The target is a DUF6640 family protein from Actinomycetes.

Target sequence: MAASSVAQVKAERGPSVGRKVLRVVAGVTVVGGFAADWNRTHLFNPGWPPHARFHDAQTIAVGALLGMGGLWALNRKGPELQRDTALGALLPAFFWASMGAAFGFPGTEGLQSEFPELVPRVRGVWIDERFASTGMLGLIAVGYCLDRRSQARQARR

Starting minibinder: DVDRRADRLAAALIAIGRAIDRRIAETPAFRERYVVDPETFEVLRPGPNNPDAHLVSPEQRARPDAGMRAFLREFFRLLAQ

A model of the two together, with the target as the first chain:
Amino acid sequence: MAASSVAQVKAERGPSVGRKVLRVVAGVTVVGGFAADWNRTHLFNPGWPPHARFHDAQTIAVGALLGMGGLWALNRKGPELQRDTALGALLPAFFWASMGAAFGFPGTEGLQSEFPELVPRVRGVWIDERFASTGMLGLIAVGYCLDRRSQARQARR
Amino acid sequence: DVDRRADRLAAALIAIGRAIDRRIAETPAFRERYVVDPETFEVLRPGPNNPDAHLVSPEQRARPDAGMRAFLREFFRLLAQ
Repeated sequence: MAASSVAQVKAERGPSVGRKVLRVVAGVTVVGGFAADWNRTHLFNPGWPPHARFHDAQTIAVGALLGMGGLWALNRKGPELQRDTALGALLPAFFWASMGAAFGFPGTEGLQSEFPELVPRVRGVWIDERFASTGMLGLIAVGYCLDRRSQARQARR
Repeated sequence: DVDRRADRLAAALIAIGRAIDRRIAETPAFRERYVVDPETFEVLRPGPNNPDAHLVSPEQRARPDAGMRAFLREFFRLLAQ
């Protein structure tokens, strides 16, 4: 077997760049709530009523479970690659889309409303959770499209 | 081992949270609302304009920290299967 042929077979059978992107996003989704909320800005915020903290703990847990589900789907082996990619994109996307959707409710505001010192401001625009939501959804879309293109190329061969 | 890697991640996440706690505790806005220990950065009691604060003691925080560590251990074990 020629070295070029072996390298091409390994590349075609290994995870695509798109699938690697989706795995990273799913992993970030698992730990993101812990990284962002496991402090006095959210879960341990003394200004929040205890029931508000309950819902934040639930948000952290839901994000972790959605990220785990995405990773589980993306690490499956077998003939259902299109379904696995769709689940690997969709489950983390529920978390990030719901973050963006929260801004559609009256009385909600980004982190800068309470802790402006933690949120960058660029040319008068707060770089808050809207940007995390749209950025992560954009990465999911790119990763999904790239992985689907890779699957289509392998199917034609 | 997978448990050791999970414990390192849990420790990092706790450390990030403590760094954020310290950063906000250094601000005038936070010190207006809470009385903060200048050496530990723990919230000792509500400030004069915040009498109804719901403090979380260091003891109360230890239980969720342990729960996060246990969760991450199970997560890493599942990834290793």

All structures and binding effects described here come from computer modelling, and none has been measured.

What does D21→R/L79→T do to the starting binder? Predicted affinity is much lower. In the first helix, binder D21 lay against target N39 and R40 and hydrogen-bonded to the R40 backbone, while L79 only grazed target L71 and N75. The candidate cannot be placed reliably on the target, so its contacts are unknown. Repulsion between the new arginine and target R40 is a plausible cause.

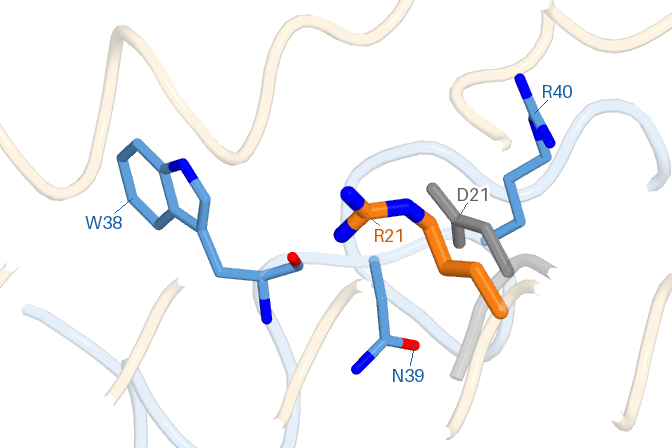
D21→R, overlaid on the earlier pose near target W38, N39 and R40, with the old side chain gray, the new one orange and target residues blue. Throughout, dashed lines are the polar contacts of just the one model drawn; only those that persist from model to model count as bonds in the text.

How does H54→N/P64→A compare with the start? Predicted affinity is higher, and this candidate becomes the working design. Binder loop residue 54 keeps its backbone hydrogen bonds to target P46 and R53 and its contact with P50, and as asparagine it adds a hydrogen bond to the W48 backbone. In the third helix, alanine 64 rests on target W38 and F44 as proline did. The added bond may explain the gain, though either substitution could contribute.

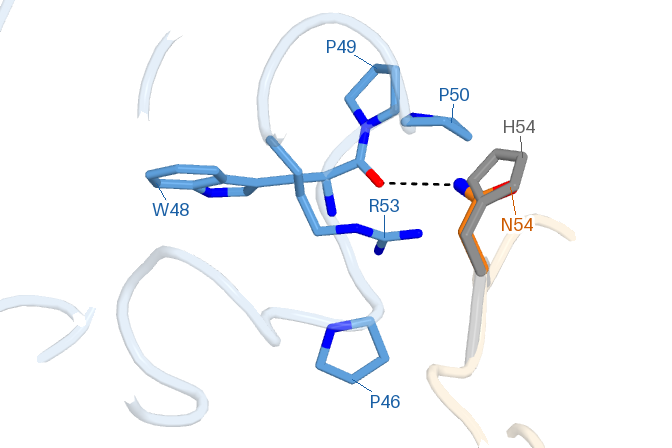
H54→N beside target P46, W48, P49, P50 and R53.

What follows from I24→N/Y34→F/D65→N? Predicted affinity drops sharply. Binder I24 nestled among target R40, T41, F115 and L118, whereas polar asparagine reaches only T41 and F115. Removing the hydroxyl of binder Y34 removes its hydrogen bond to the target G47 backbone, although position 65 still bonds to target W38. Binder D21 also loses the salt bridge it makes to target R40 in the working design.

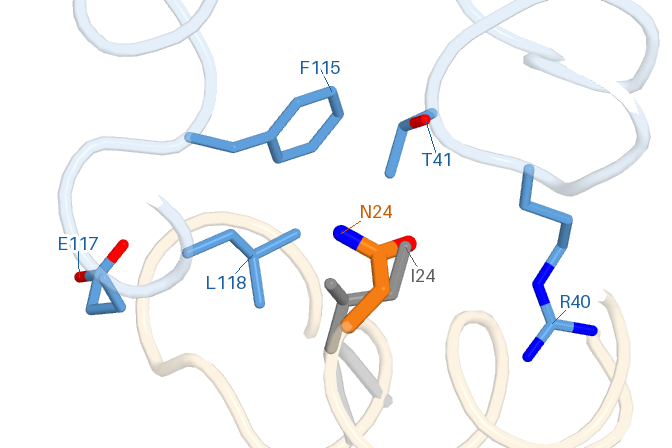
I24→N among target R40, T41, F115, E117 and L118.

How does F30→R/E42→R/M68→L fare? This candidate has much lower predicted affinity. Binder E42 formed a salt bridge with target R40, and arginine in its place makes no lasting contact, as might be expected of like charges. Binder residue 30 trades faint contact with target R40 and F115 for faint contact with P116 and E117, while leucine 68 still meets target F34 and W38. The salt bridge from binder D21 to R40 goes too.

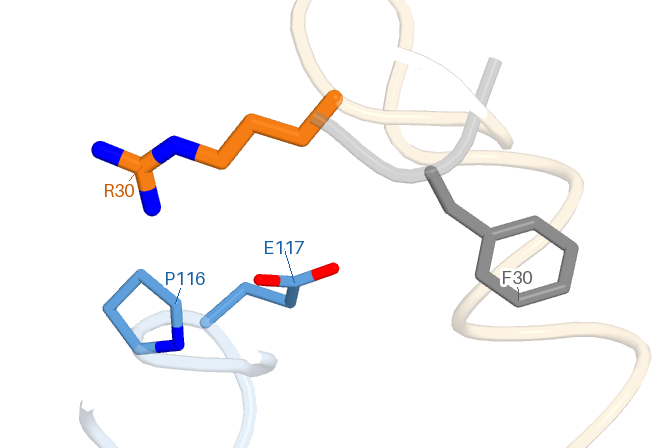
F30→R near target P116 and E117, with the old binder overlaid on the new pose.

What is the effect of L9→F/R33→G/A53→L? Predicted affinity falls steeply. Glycine at binder position 33 gives up the salt bridge to target E114 and may also loosen the second helix. Phenylalanine 9 retains the contact with target V31, and leucine 53 sits more firmly on target P46 than alanine did. The missing charge pair is a reasonable suspect, but it is not tested alone.

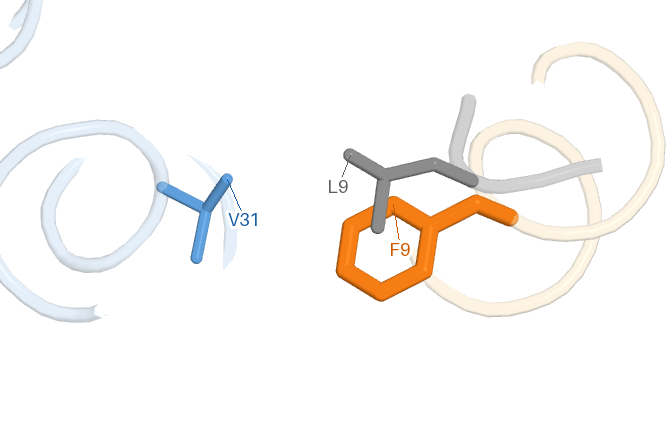
L9→F beside target V31.

Where does I24→V/R45→A/N54→H leave the binder? Its predicted affinity is lower. The shorter valine 24 touches target F115 but no longer R40, T41 or L118. Histidine 54 picks up target P49 while forfeiting the hydrogen bond to the W48 backbone. Binder position 45 has no persistent target contact in either form, so the visible losses lie at 24 and 54.

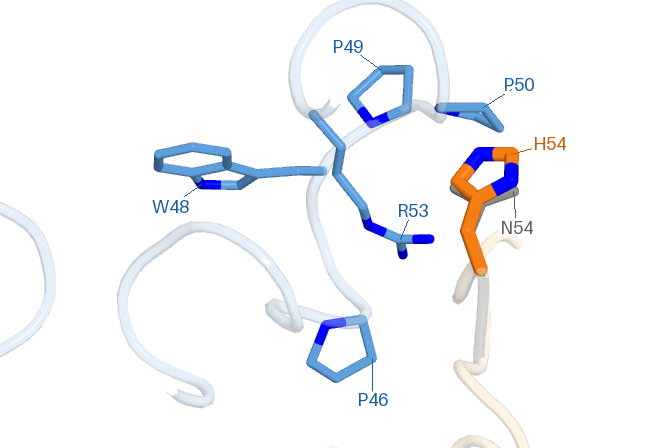
N54→H beside target P46, W48, P49, P50 and R53.

What happens with R33→Y/M68→L/L79→R? The result is much lower predicted affinity. Tyrosine at binder position 33 cannot replace the salt bridge to target E114 and finds no stable partner. Leucine 68 preserves contact with target F34 and W38, and arginine 79 merely brushes target N75. Losing the E114 pairing again coincides with a large drop, though branched leucine might also fit the aromatic patch less well than flexible methionine.

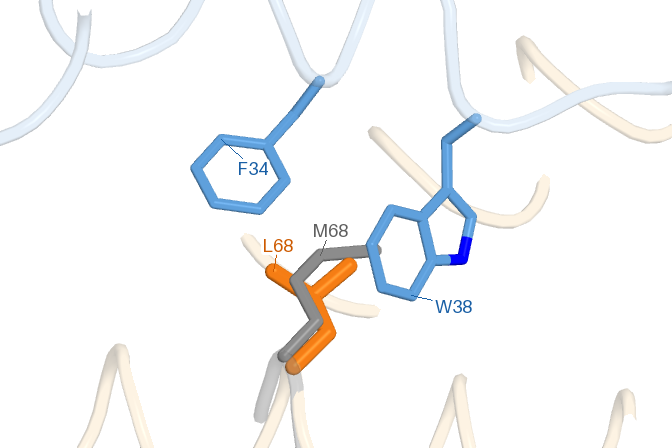
M68→L against target F34 and W38.

How does the binder respond to R23→M/F41→Q? Predicted affinity is far lower. Binder R23 hydrogen-bonded to the backbone of target E117 and leaned on L118. Methionine cannot donate that bond and only skims L118. Binder residue 41 keeps its hydrogen bond to target R40, which uses the binder's backbone, although removing the phenylalanine ring could weaken support for the loop.

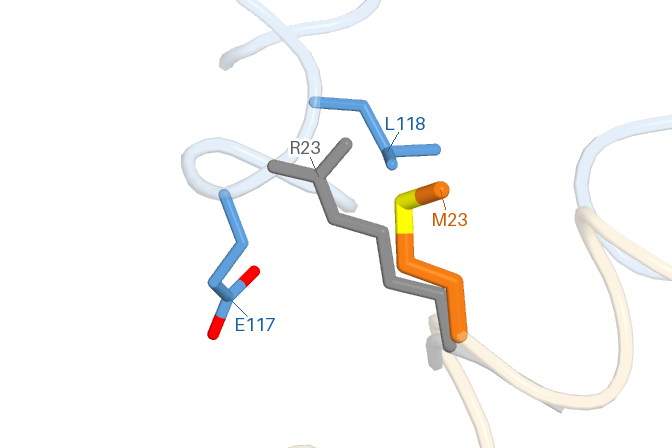
R23→M beside target E117 and L118.

What comes of I20→Q/A53→I? A large fall in predicted affinity follows. Glutamine 20 still contacts target N39, and isoleucine 53 fits more closely against target P46 than alanine did. These contacts do not explain the result. Nearby, however, binder R23 loses its hydrogen bond to the target E117 backbone, so a polar residue at 20 may disturb how the first helix sits.

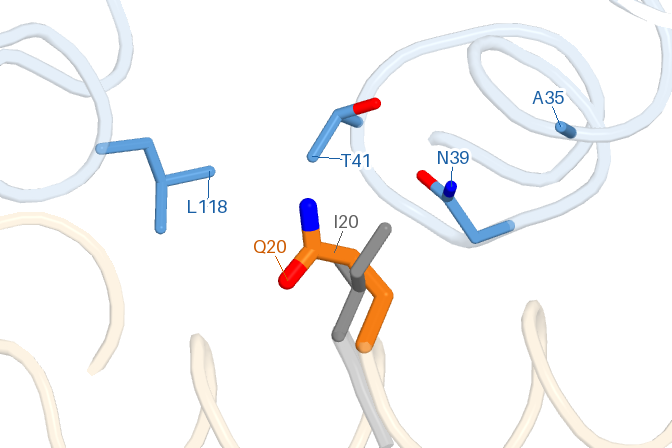
I20→Q among target A35, N39, T41 and L118.

What does F30→M/A53→H bring? Predicted affinity is again much lower. Binder residue 30 remains at the fringe of target R40 and F115, and residue 53 at the fringe of target P46. Elsewhere, binder A29 gains contact with target F115 and binder L55 with P46, while binder D21 loses touch with target N39. Such modest rearrangements offer no clear explanation.

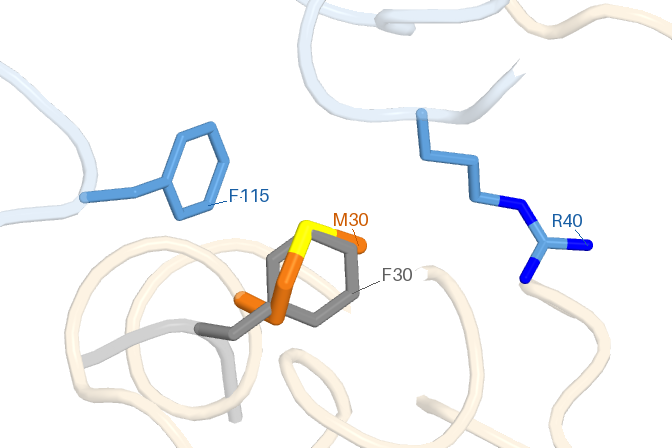
F30→M near target R40 and F115.

How does L13→K/N54→S/A64→L turn out? It lowers predicted affinity greatly. Lysine 13 still lies on target F34 and A35, but brings a charge to a nonpolar surface that probably suits leucine better. Serine 54 gains a hydrogen bond to target R53 and lacks the one to the W48 backbone. Leucine 64 keeps alanine's partners, target W38 and F44. The salt bridge between binder D21 and target R40 also disappears, leaving several possible causes.

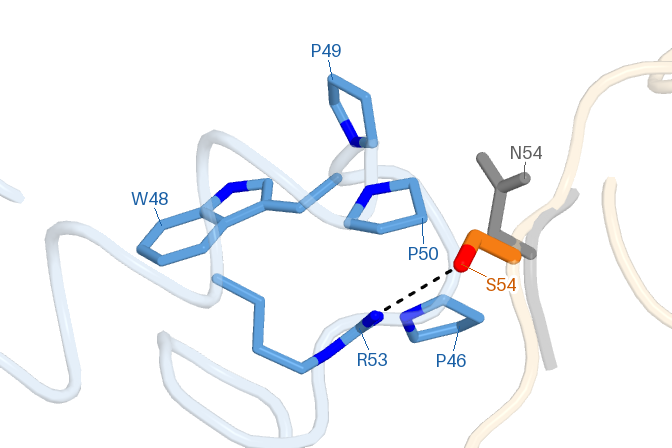
N54→S beside target P46, W48, P49, P50 and R53.

What changes with G47→L/E74→P/L78→V? Predicted affinity rises, and all these substitutions pass into the working design. Binder positions 47 and 74 make no lasting target contact before or after, and residue 78 exchanges a light touch on target M68 for one on W72. Farther away, binder A29 settles against target F115, and binder F30 against R40 and P46, while D21 lets go of target N39. The benefit may be an indirect effect of the binder's shape, and no single substitution can be credited.

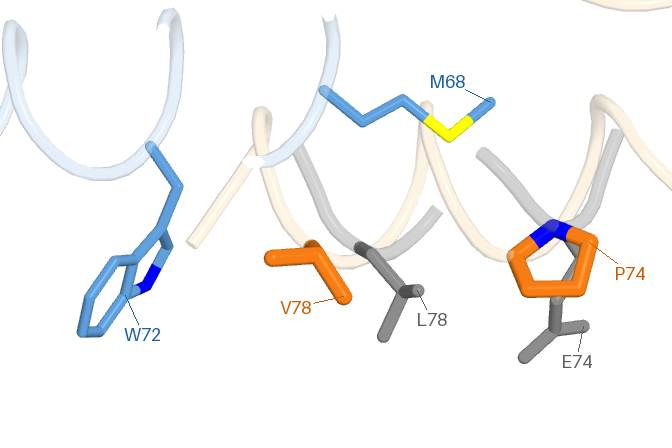
L78→V and E74→P, shown with target M68 and W72.

What difference does I20→V/I24→V make? Predicted affinity is essentially unchanged, and the working design stays as it is. Valine 20 maintains contact with target N39. Valine 24 again keeps only target F115, while binder T27 now meets F115 as well. Slightly smaller nonpolar side chains therefore seem tolerable here, which suggests that I24→V need not have caused the earlier decline with I24→V/R45→A/N54→H.

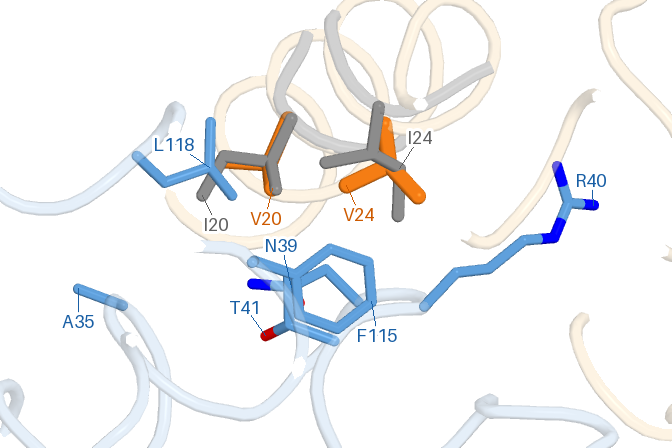
I24→V and I20→V among target A35, N39, R40, T41, F115 and L118.

How does P28→F/L72→F perform? Predicted affinity is much lower. Binder residue 28 only grazes target E117 in either form. Phenylalanine 72 presses against target F34, A64 and M68, where leucine had just faint contact with F34 and M68. Meanwhile the first helix changes partners, with binder L9 leaving target V31 and binder L13 moving from target A35 toward V31. The added bulk may displace an existing fit, so more contact at one position need not help.

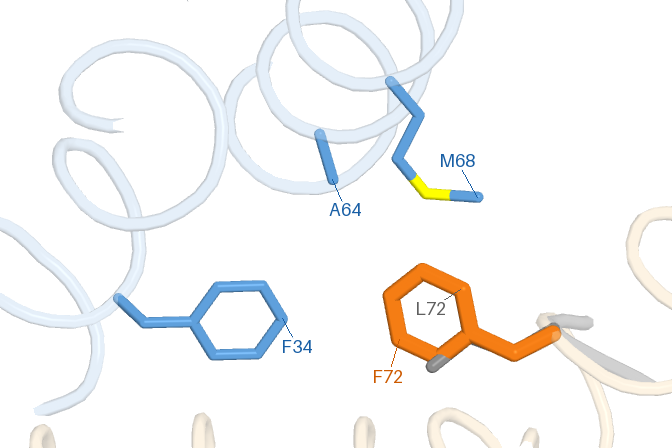
L72→F against target F34, A64 and M68, with the old binder overlaid on the new pose.

What results from L9→I/A53→L/F75→Y? Predicted affinity declines markedly. Binder F75 lay among target V30, M68 and L71, whereas tyrosine contacts L65 and M68, perhaps because its hydroxyl is poorly suited to the original greasy site. Isoleucine 9 has only a weak hold on target V31. Leucine 53 again adds contact with target P46, but every candidate enlarging this alanine has fared badly, always alongside other substitutions.

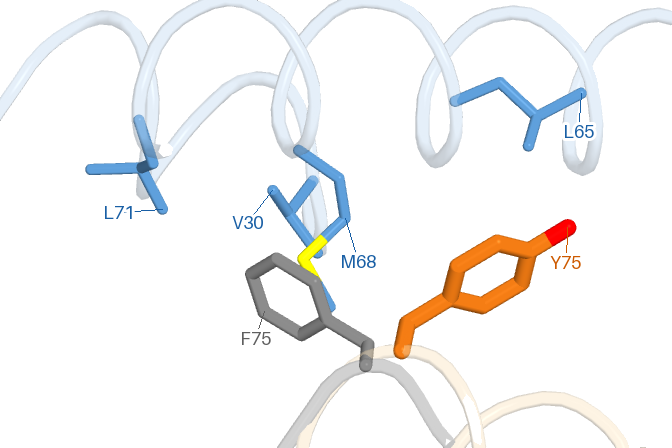
F75→Y among target V30, L65, M68 and L71.

What happens under Y34→N/F41→N? The candidate's predicted affinity is far lower. Binder Y34, on a short strand, covered target P46 and hydrogen-bonded to the G47 backbone, while the backbone of binder F41 bonded to target R40. Neither asparagine holds a target contact, and the binder adopts a different position. The aromatic rings may help shape this part of the binder as well as engage the target loop.

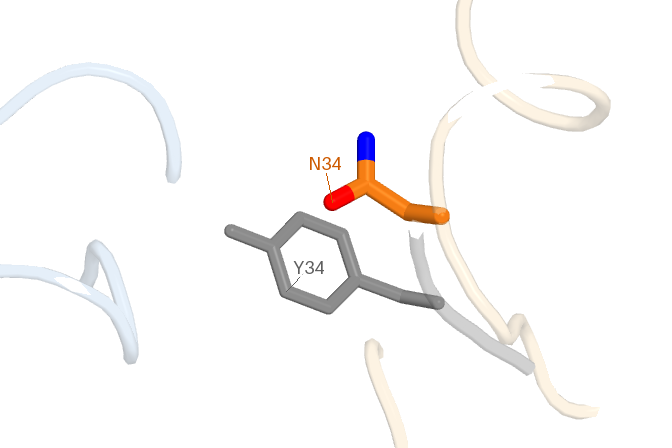
Y34→N, with the old binder overlaid on the new pose and no target residue close enough to draw.

Where does A29→M/V43→G lead? It leads to much lower predicted affinity. Binder A29 sat against target F115, but the longer methionine meets E117 and L118 instead. Glycine 43 removes the side chain that rested on target R40 and may make the binder's loop more flexible. The binder moves on the target, so either crowding at 29 or lost support at 43 could be responsible.

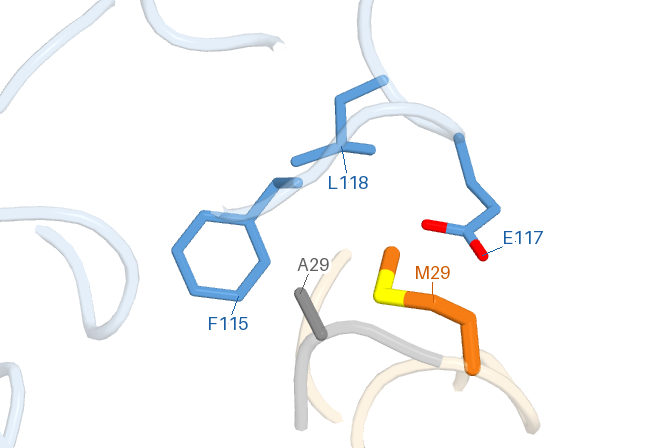
A29→M near target F115, E117 and L118, with the old binder overlaid on the new pose.

How does E42→D/N54→H compare with the working design? Predicted affinity is substantially lower. Aspartate 42 keeps the negative charge yet loses the salt bridge to target R40, presumably because it is too short. Histidine 54 once more lacks the hydrogen bond to the target W48 backbone, and the binder's first helix rearranges its contacts. Reach appears to matter along with charge, though the substitutions are not tested separately.

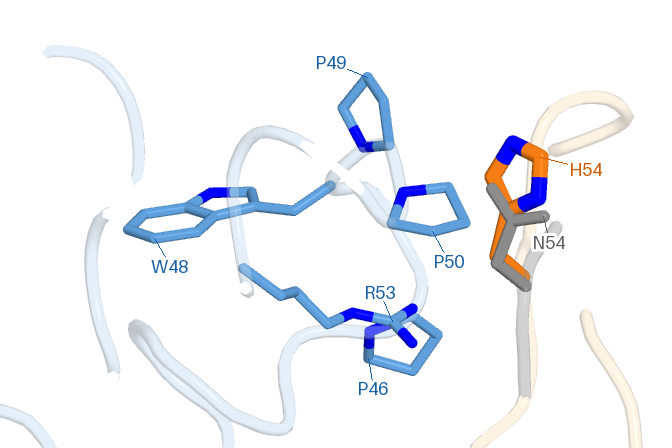
N54→H beside target P46, W48, P49, P50 and R53.

What does L9→F/E42→K/R61→L do? Predicted affinity falls a long way. Lysine 42 cannot pair with the positively charged target R40, and phenylalanine 9 loses contact with target V31 as the binder repositions. Leucine 61 keeps contact with target F44 and removes a positive charge near R40. That might seem helpful, but any benefit is hidden by the accompanying changes.

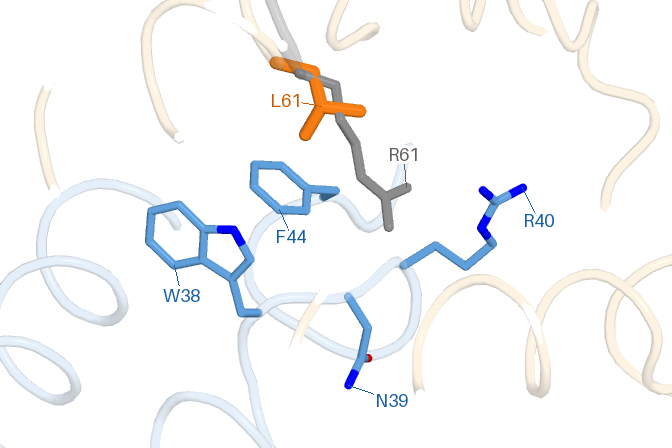
R61→L near target W38, N39, R40 and F44.

The best design overall carries H54→N/P64→A and G47→L/E74→P/L78→V. Its predicted affinity is much higher than that of the start, and its interface is modelled with confidence.

Final minibinder: DVDRRADRLAAALIAIGRAIDRRIAETPAFRERYVVDPETFEVLRPLPNNPDANLVSPEQRARADAGMRAFLRPFFRVLAQ

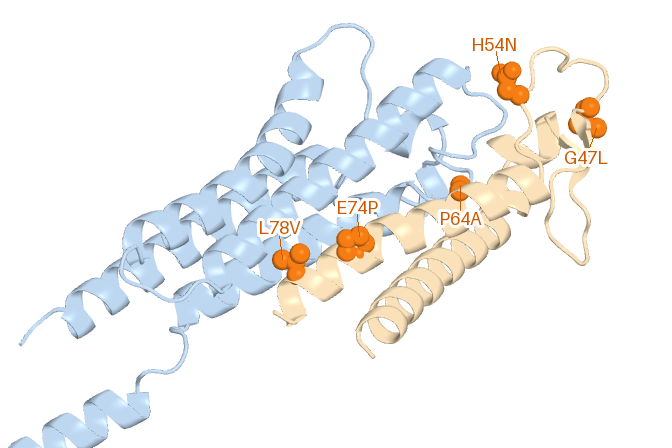
The whole final complex, with the target pale blue, the binder pale orange and side chains that differ from the start as orange spheres.

Because substitutions were tested in groups, the preferences at individual positions remain inferences. The predictions favor a binder that surrounds target R40 with aspartate at 21 and glutamate at 42, supported by F30 and V43. Along the adjoining target loop, they favor hydrogen bonds to the backbone, from binder Y34 to G47 and from binder N54 to P46, W48 and R53. They also favor arginines at binder positions 23 and 33, facing the target E117 backbone and the E114 side chain, with isoleucine or valine at 20 and 24 and a small residue at 29.

On the target's nonpolar face, the predictions favor leucines at binder positions 9 and 13 against V31, F34 and A35. Binder A64 and M68 cover the aromatic patch of target F34, W38 and F44, with binder D65 bonding to W38, and phenylalanines at 71 and 75 lie against the helix bearing target M68. They weigh against positive charge at binder positions 21 and 42, a shorter acid at 42, removal of the arginine at 33, polar groups at the nonpolar contacts, and extra bulk at 29, 53 or 72.